# Editing a minibinder against Ribonuclease VapC

The target is Ribonuclease VapC: MNFLLDTNVLSEAQRPTPSARALAWLDAIDEDRVFLSVASIAELRRGVALLDEGRRRSALAAWLANDLPARFGGRILPIDQAVAERWGDLMAESRKTGTALSAMDGFFAATALARELTLVTRNVKDFAPFGVALLNPWED

The starting minibinder: SEAAKIAKLVRTAIFRLIIYYLIGSGGKEDPEKVFDLFESLVRIVAERRGLSVDRARELLRREFDRYFPDDN

Computed backbone of the complex, before any changes:
């Protein structure tokens, strides 16, 4: 089973009052089966760009450019044509049914569907209407 | 080796802290939340590897300082 992480899953398990269940799942999983989307890279890059210029911003920009890709390599998935087409379908479905799906959440759902991945998220309810395989490490 | 397992756990903890900082705080400075998370990670690393809290803090601080240097 291969997993696509929503960007927040890695940080949510480490909050000051961490979930023992979510930490146990993260510790047990084979990282070689864990995938990220370039949508997560976009969110992280925005975080870097919002920082004031200085040594911290430079260090974190380098982490994003070098350390993150070195760790995940080919497991950072692009938004290619297949993902883009699936995204368009999901956004139309969202509008037609009145079921909210943000543009960013749409990219995670589309990537999971196009690549047959299980989307790992705390927020299962936002994705459940769209037929995505889901896992919530905080529950079940 | 035990040293390698500790190093991997420390790097993973700081990796996740960086994601929290960039995404969870929205890039906004909140030193108290970053400090609280750092101290929570110290306790987790110490417990998981059977280290003293002081030793775990030393290891995490070294890695943390690579990415959160003094801007002055």
């Amino acid at each position: 089973m291969n997993f696509l992480l929503d960007t927040n899953v890695l940080s949510e398990a480490q909050r000051p009052t961490p979930s023992a269940r979510a930490l146990a799942w993260l510790d047990a999983i084979d990282e070689d089966r864990v995938f990220l989307s370039v949508a997560s890279i976009a969110e992280l890059r925005r975080g870097v760009a919002l920082l004031d210029e200085g040594r911290r911003r430079s260090a974190l920009a380098a982490w994003l450019a070098n350390d993150l890709p070195a760790r995940f390599g080919g497991r950072i998935l692009p938004i290619d044509q297949a993902v883009a087409e699936r995204w368009g379908d999901l956004m139309a479905e969202s509008r037609k049914t009145g079921t909210a799906l943000s543009a960013m959440d749409g990219f995670f759902a589309a990537t999971a569907l196009a690549r047959e991945l299980t989307l790992v998220t705390r927020n299962v309810k936002d994705f459940a209407p769209f037929g995505v395989a889901l896992l919530n490490p905080w529950e079940d | 080796s035990e040293a390698a397992k500790i190093a991997k756990l420390v790097r993973t903890a700081i990796f996740r802290l960086i994601i929290y900082y960039l995404i969870g705080s929205g890039g906004k400075e909140d030193p108290e939340k970053v400090f609280d998370l750092f101290e929570s990670l110290v306790r987790i690393v110490a417990e998981r590897r059977g280290l003293s809290v002081d030793r775990a803090r030393e290891l995490l601080r070294r890695e943390f300082d690579r990415y959160f240097p003094d801007d002055n």

Nothing here has been tested at the bench: all structures and effects on binding are a model's predictions.

## Round 1: D36F

The edit is predicted to be tolerated, without benefit. On binder helix 2, aspartate only grazes target P16, whereas phenylalanine rests against it. Aromatic rings often pair well with proline, but this contact brings no advantage, and the starting design stays.

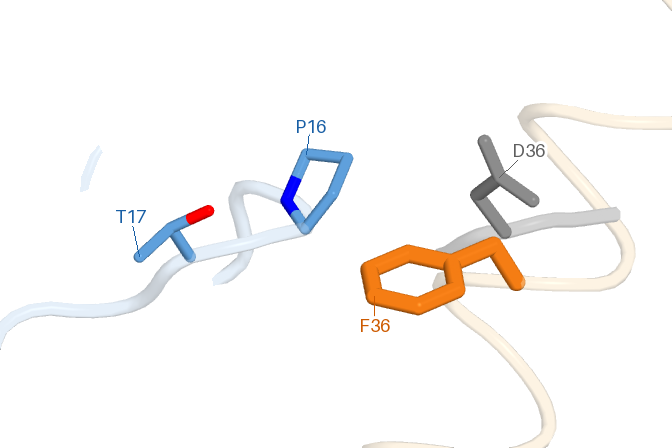
D36F beside target P16 and T17, with the old side chain in gray, the new one in orange and target residues in blue. Throughout, dashed lines are the polar contacts of just the one model drawn; the description keeps to bonds found in a majority of the models.

## Round 2: E29A

The design ranks about the same, so the edit is dropped. Binder loop residue E29 forms a salt bridge with target R56, while alanine makes no lasting contact. The bridge appears dispensable, perhaps because water competes for both charges.

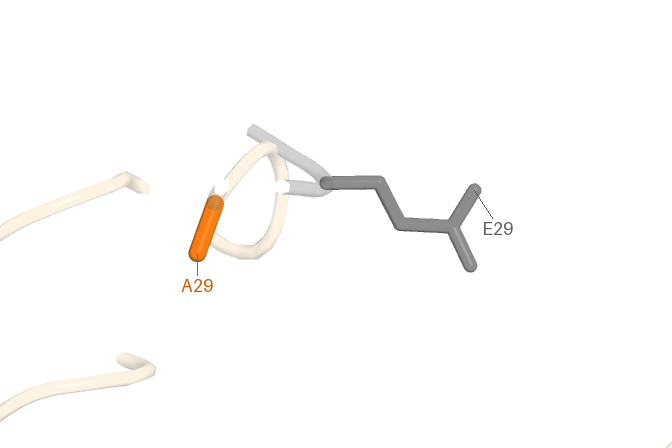
E29A, with the old binder overlaid on the new pose and no target residue near enough to draw.

## Round 3: L37Y

The modelled interface improves, and this becomes the best design so far. Leucine on binder helix 2 lies against target Q14; the larger tyrosine meets target P18 instead.

Binder helix 1 adjusts too. The hydrogen bond to target R71 passes from binder T12 to the backbone of R11, bringing like charges close. Binder L22 gains target L51, while binder I19 and I23 lose target W63 and T7, respectively. The benefit may come from this resettling as well as from the ring itself.

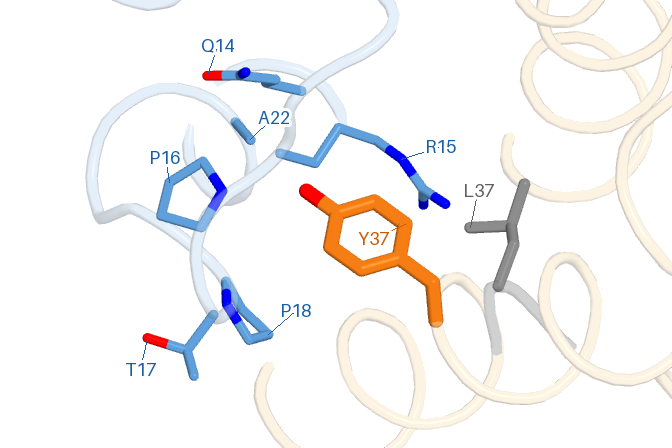
L37Y with target Q14, R15, P16, T17, P18 and A22.

## Round 4: R66Y

Predicted binding hardly moves, and arginine stays. On binder helix 3, the edit trades a salt bridge with target D67 for a glancing touch on target A59. The hydrogen bond to target R71 also returns to binder T12. This charge pair, too, seems expendable.

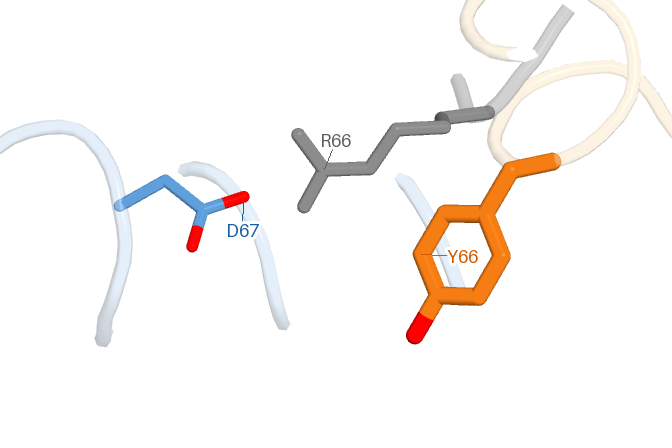
R66Y near target D67.

## Round 5: R16F

This edit is predicted to be advantageous and joins L37Y in the best design so far. Arginine on binder helix 1 leans on target L10, with no salt bridge. Phenylalanine keeps that contact and adds target A22 and L23. This nonpolar patch probably suits a ring better than a charged group that is costly to remove from water.

Binder K8 and L9 gain hydrogen bonds with target D27, and L9 also meets target L23. Meanwhile, binder I19, L22 and Y37 lose their respective contacts with target L44, L51 and P18.

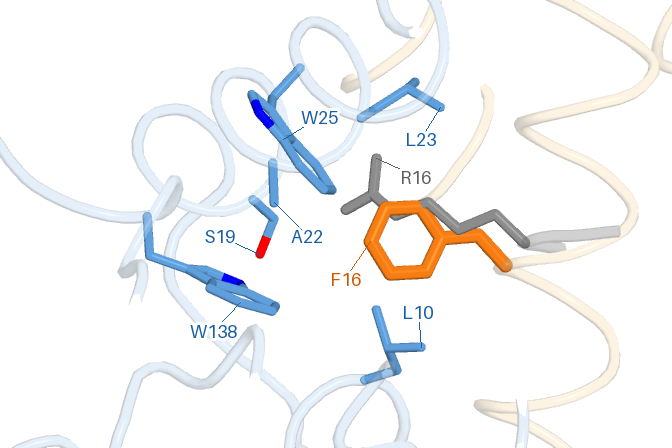
R16F among target L10, S19, A22, L23, W25 and W138.

## Round 6: F16L

Leucine ranks level with phenylalanine, which is retained. It still touches target L10 and L23, and exchanges target A22 for L26. The site therefore seems to reward hydrophobic bulk, whether aromatic or not.

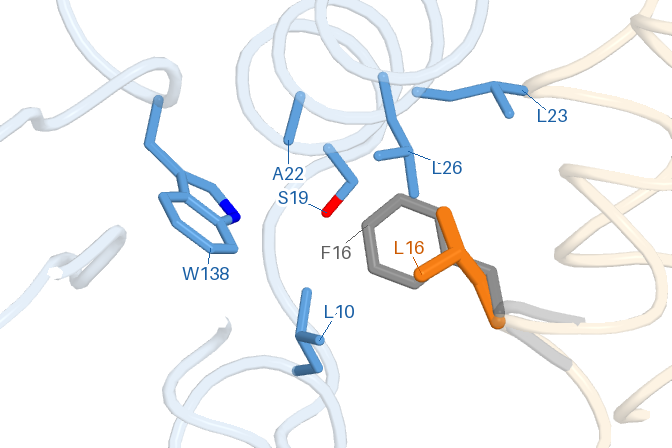
F16L among target L10, S19, A22, L23, L26 and W138.

## Round 7: Y37L

The reversion is predicted to impair binding, so tyrosine stays. In the best design so far, binder Y37 lies against target Q14 and hydrogen-bonds to its backbone and to target S19. Leucine touches target P18, but its side chain cannot form such bonds.

Binder helix 1 also shifts, giving up some contacts with target D27 and gaining others with target I29, E31 and R71. Tyrosine outranks leucine both before and after R16F, despite differing contacts, so its size may matter alongside its hydroxyl.

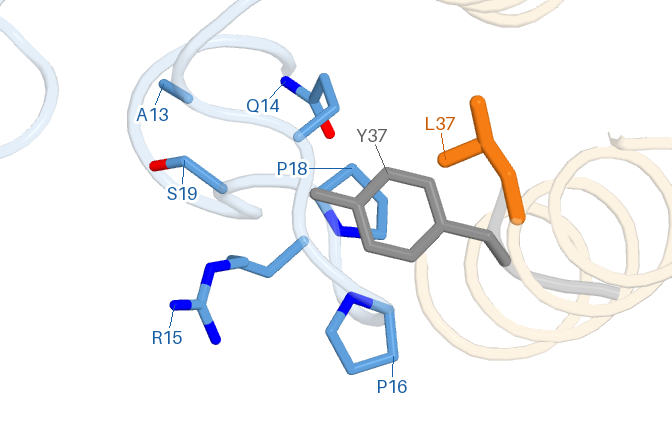
Y37L with target A13, Q14, R15, P16, P18 and S19.

## Round 8: R48K

The swap is expected neither to help nor to hurt and is set aside. R48 on binder helix 2 pairs with target D27 in the starting design, but by now only brushes target T17. Lysine finds no steady partner, and there is apparently little to lose.

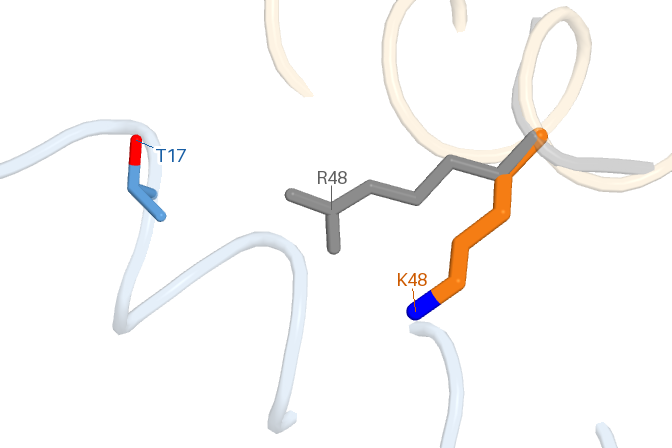
R48K near target T17.

## Round 9: L41I

The modelled interface holds steady, and leucine remains. On binder helix 2, L41 covers target P16, S19 and A20. Isoleucine, branched closer to the backbone, trades target P16 for L23, seemingly an even exchange of nonpolar contact.

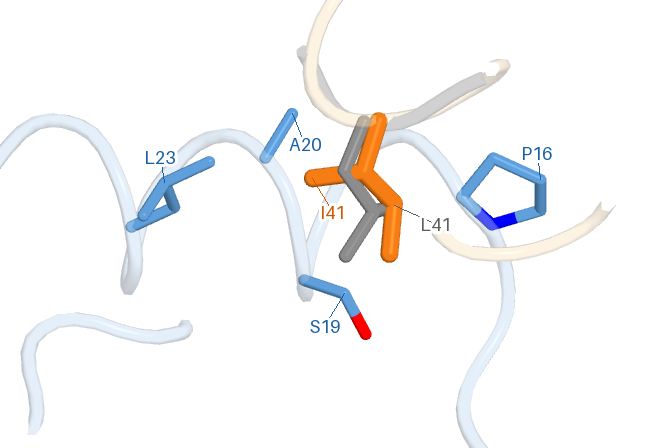
L41I facing target P16, S19, A20 and L23.

## Round 10: L41F

This variant also ranks about the same and is not kept. Phenylalanine reaches the same target residues as leucine, so its bulk finds no new partner. Binder Y37 loses its hydrogen bonds to target Q14 and S19 without evident cost, suggesting that they alone do not explain tyrosine's advantage.

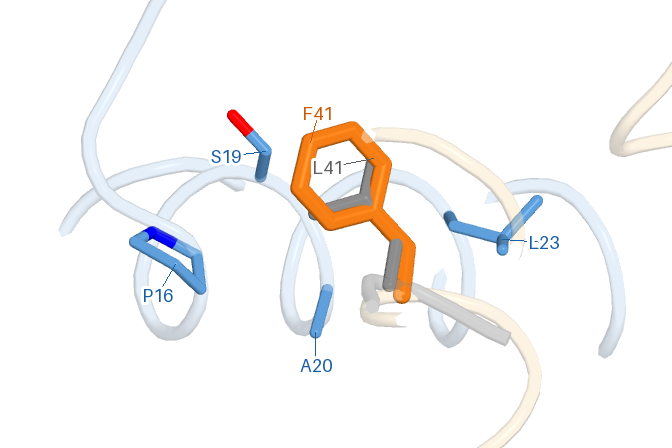
L41F facing target P16, S19, A20 and L23.

## Round 11: Y67F

Removing the hydroxyl is predicted to be tolerated, though tyrosine is carried forward. On binder helix 3, the ring stays against target W63 but loses target L60 and the hydrogen bond to target D67. Binder R66 now forms a salt bridge with that aspartate, which may compensate.

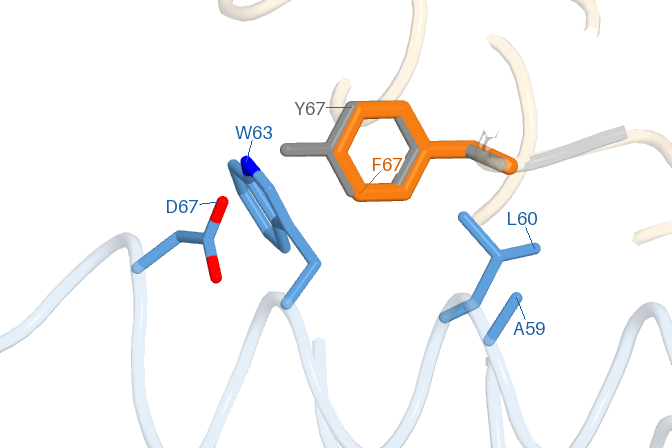
Y67F with target A59, L60, W63 and D67.

## Round 12: L22K

The modelled interface deteriorates, and the edit is discarded. L22 on binder helix 1 nestles against target L44, G47 and V48. Lysine loses target L44, reaches target L51 and L60, and hydrogen-bonds to the backbone of target G47. Farther along the binder helix, some contacts with target D27 and L36 disappear.

Although lysine finds new partners, none offsets its charge. The likely penalty is placing that charge among hydrophobic side chains.

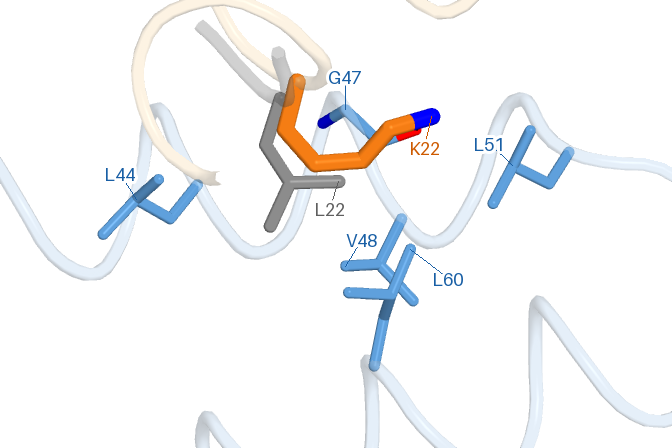
L22K among target L44, G47, V48, L51 and L60.

## Round 13: L41N

The ranking is essentially unchanged, so leucine stays again. Asparagine keeps target S19 and A20 but lets go of target P16. With aliphatic, aromatic and polar residues all faring alike, binder position 41 looks permissive.

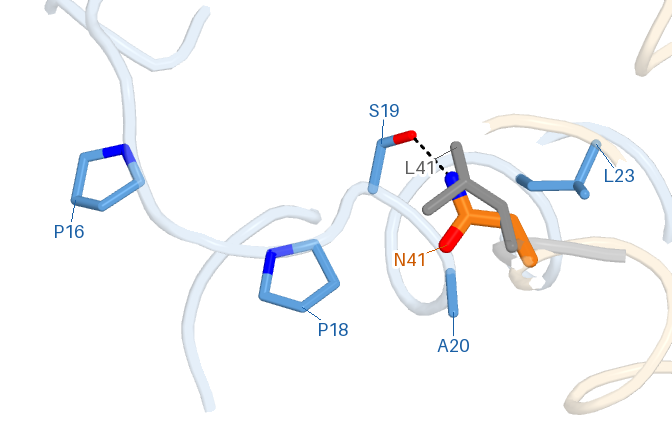
L41N with target P16, P18, S19, A20 and L23.

## Round 14: D70E

The longer side chain is predicted to be neutral and is not adopted. In the binder's tail, both residues hydrogen-bond to target R55 through their own backbone, which plausibly makes side-chain length unimportant.

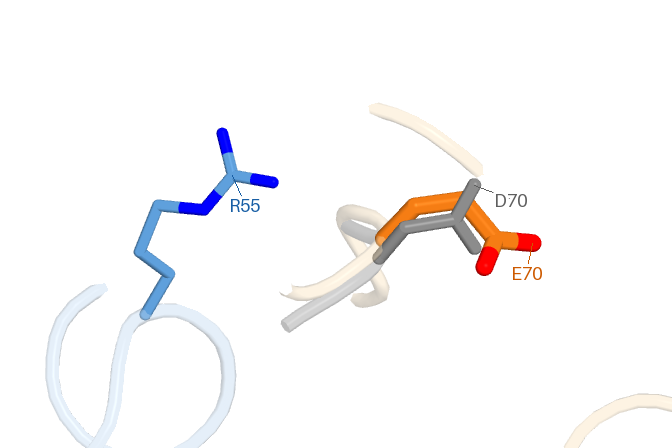
D70E beside target R55.

## Round 15: I19L

Expected binding is about the same, and isoleucine is retained. On binder helix 1, leucine keeps target L10 and exchanges target T7 for L44, while neighbouring binder Y20 loses target S11 and E12. Either hydrophobic shape appears to serve.

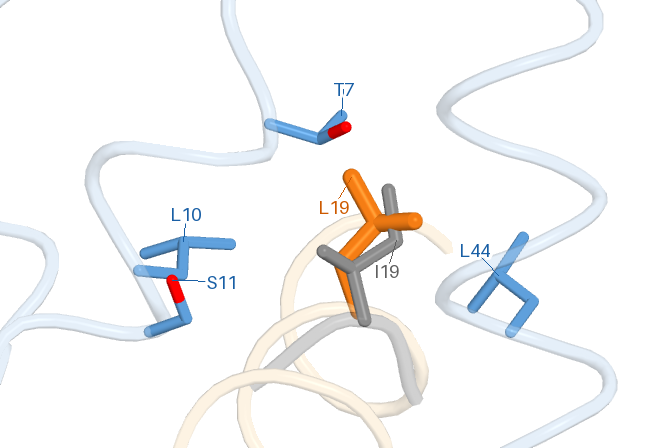
I19L among target T7, L10, S11 and L44.

## Round 16: D71N

This edit ranks alongside the best design so far without replacing it. Aspartate in the binder's tail hydrogen-bonds to the backbone of target R55, and asparagine also reaches that of target R56. Other contacts form as well, while binder Y67 loses target L60. The contacts do not explain why no gain follows.

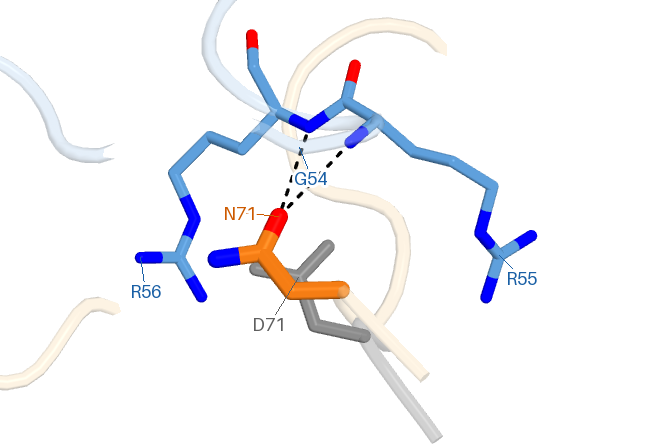
D71N beside target G54, R55 and R56.

## Round 17: R66K

Lysine is predicted to be tolerated but offers no advantage, so arginine stays. Binder R66 now only skims target A59 and D67, and lysine skims A59 alone. A charge-preserving swap at such a marginal contact probably alters little.

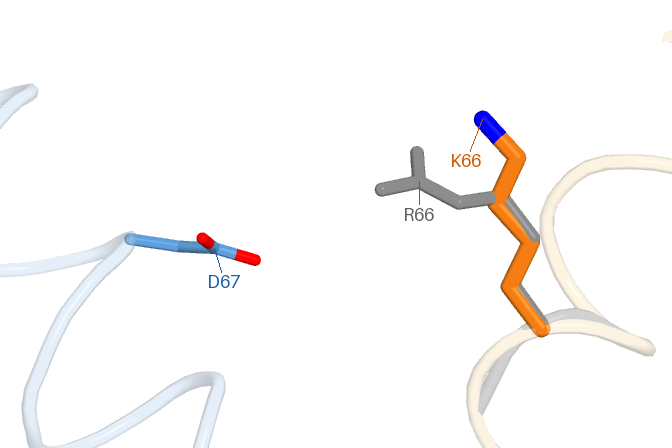
R66K near target D67.

## The final design

The overall best is R16F/L37Y, which ranks far better than the start and has a confidently predicted interface.

Its sequence: SEAAKIAKLVRTAIFFLIIYYLIGSGGKEDPEKVFDYFESLVRIVAERRGLSVDRARELLRREFDRYFPDDN

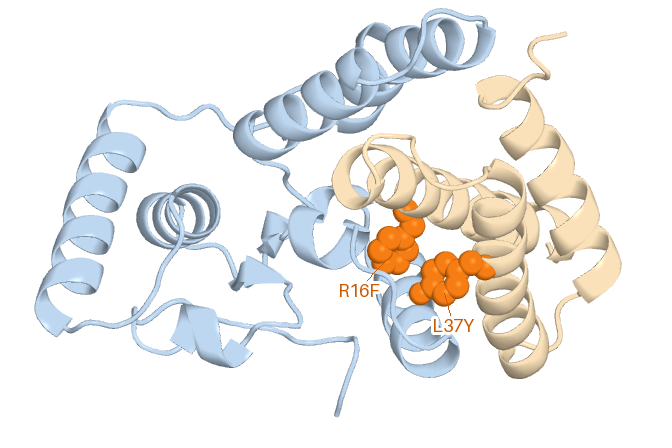
The whole final complex, with the target in pale blue, the binder in pale orange and the R16F/L37Y side chains as orange spheres.

## What this target wants from a binder

The predictions favor a hydrophobic face on binder helix 1. Position 16 does well with phenylalanine or leucine against target L10 and L23. Position 19 accepts isoleucine or leucine, and position 22 prefers leucine to lysine against target L44, G47 and V48. Binder F15, I18, Y20, Y21 and I23 extend this face in the model, though no edit tests them.

On binder helix 2, tyrosine is favored over leucine at position 37, beside the target stretch from Q14 to S19, while position 41 accepts varied chemistry. On helix 3, either tyrosine or phenylalanine at position 67 can cover target W63.

The models argue against a positive charge at binder position 16 or 22, and against shrinking Y37 to leucine. They show little return from the edits tried at charged binder positions 29, 36, 48, 66, 70 and 71. The design they favor meets the target's nonpolar patches with nonpolar side chains and keeps tyrosine at position 37.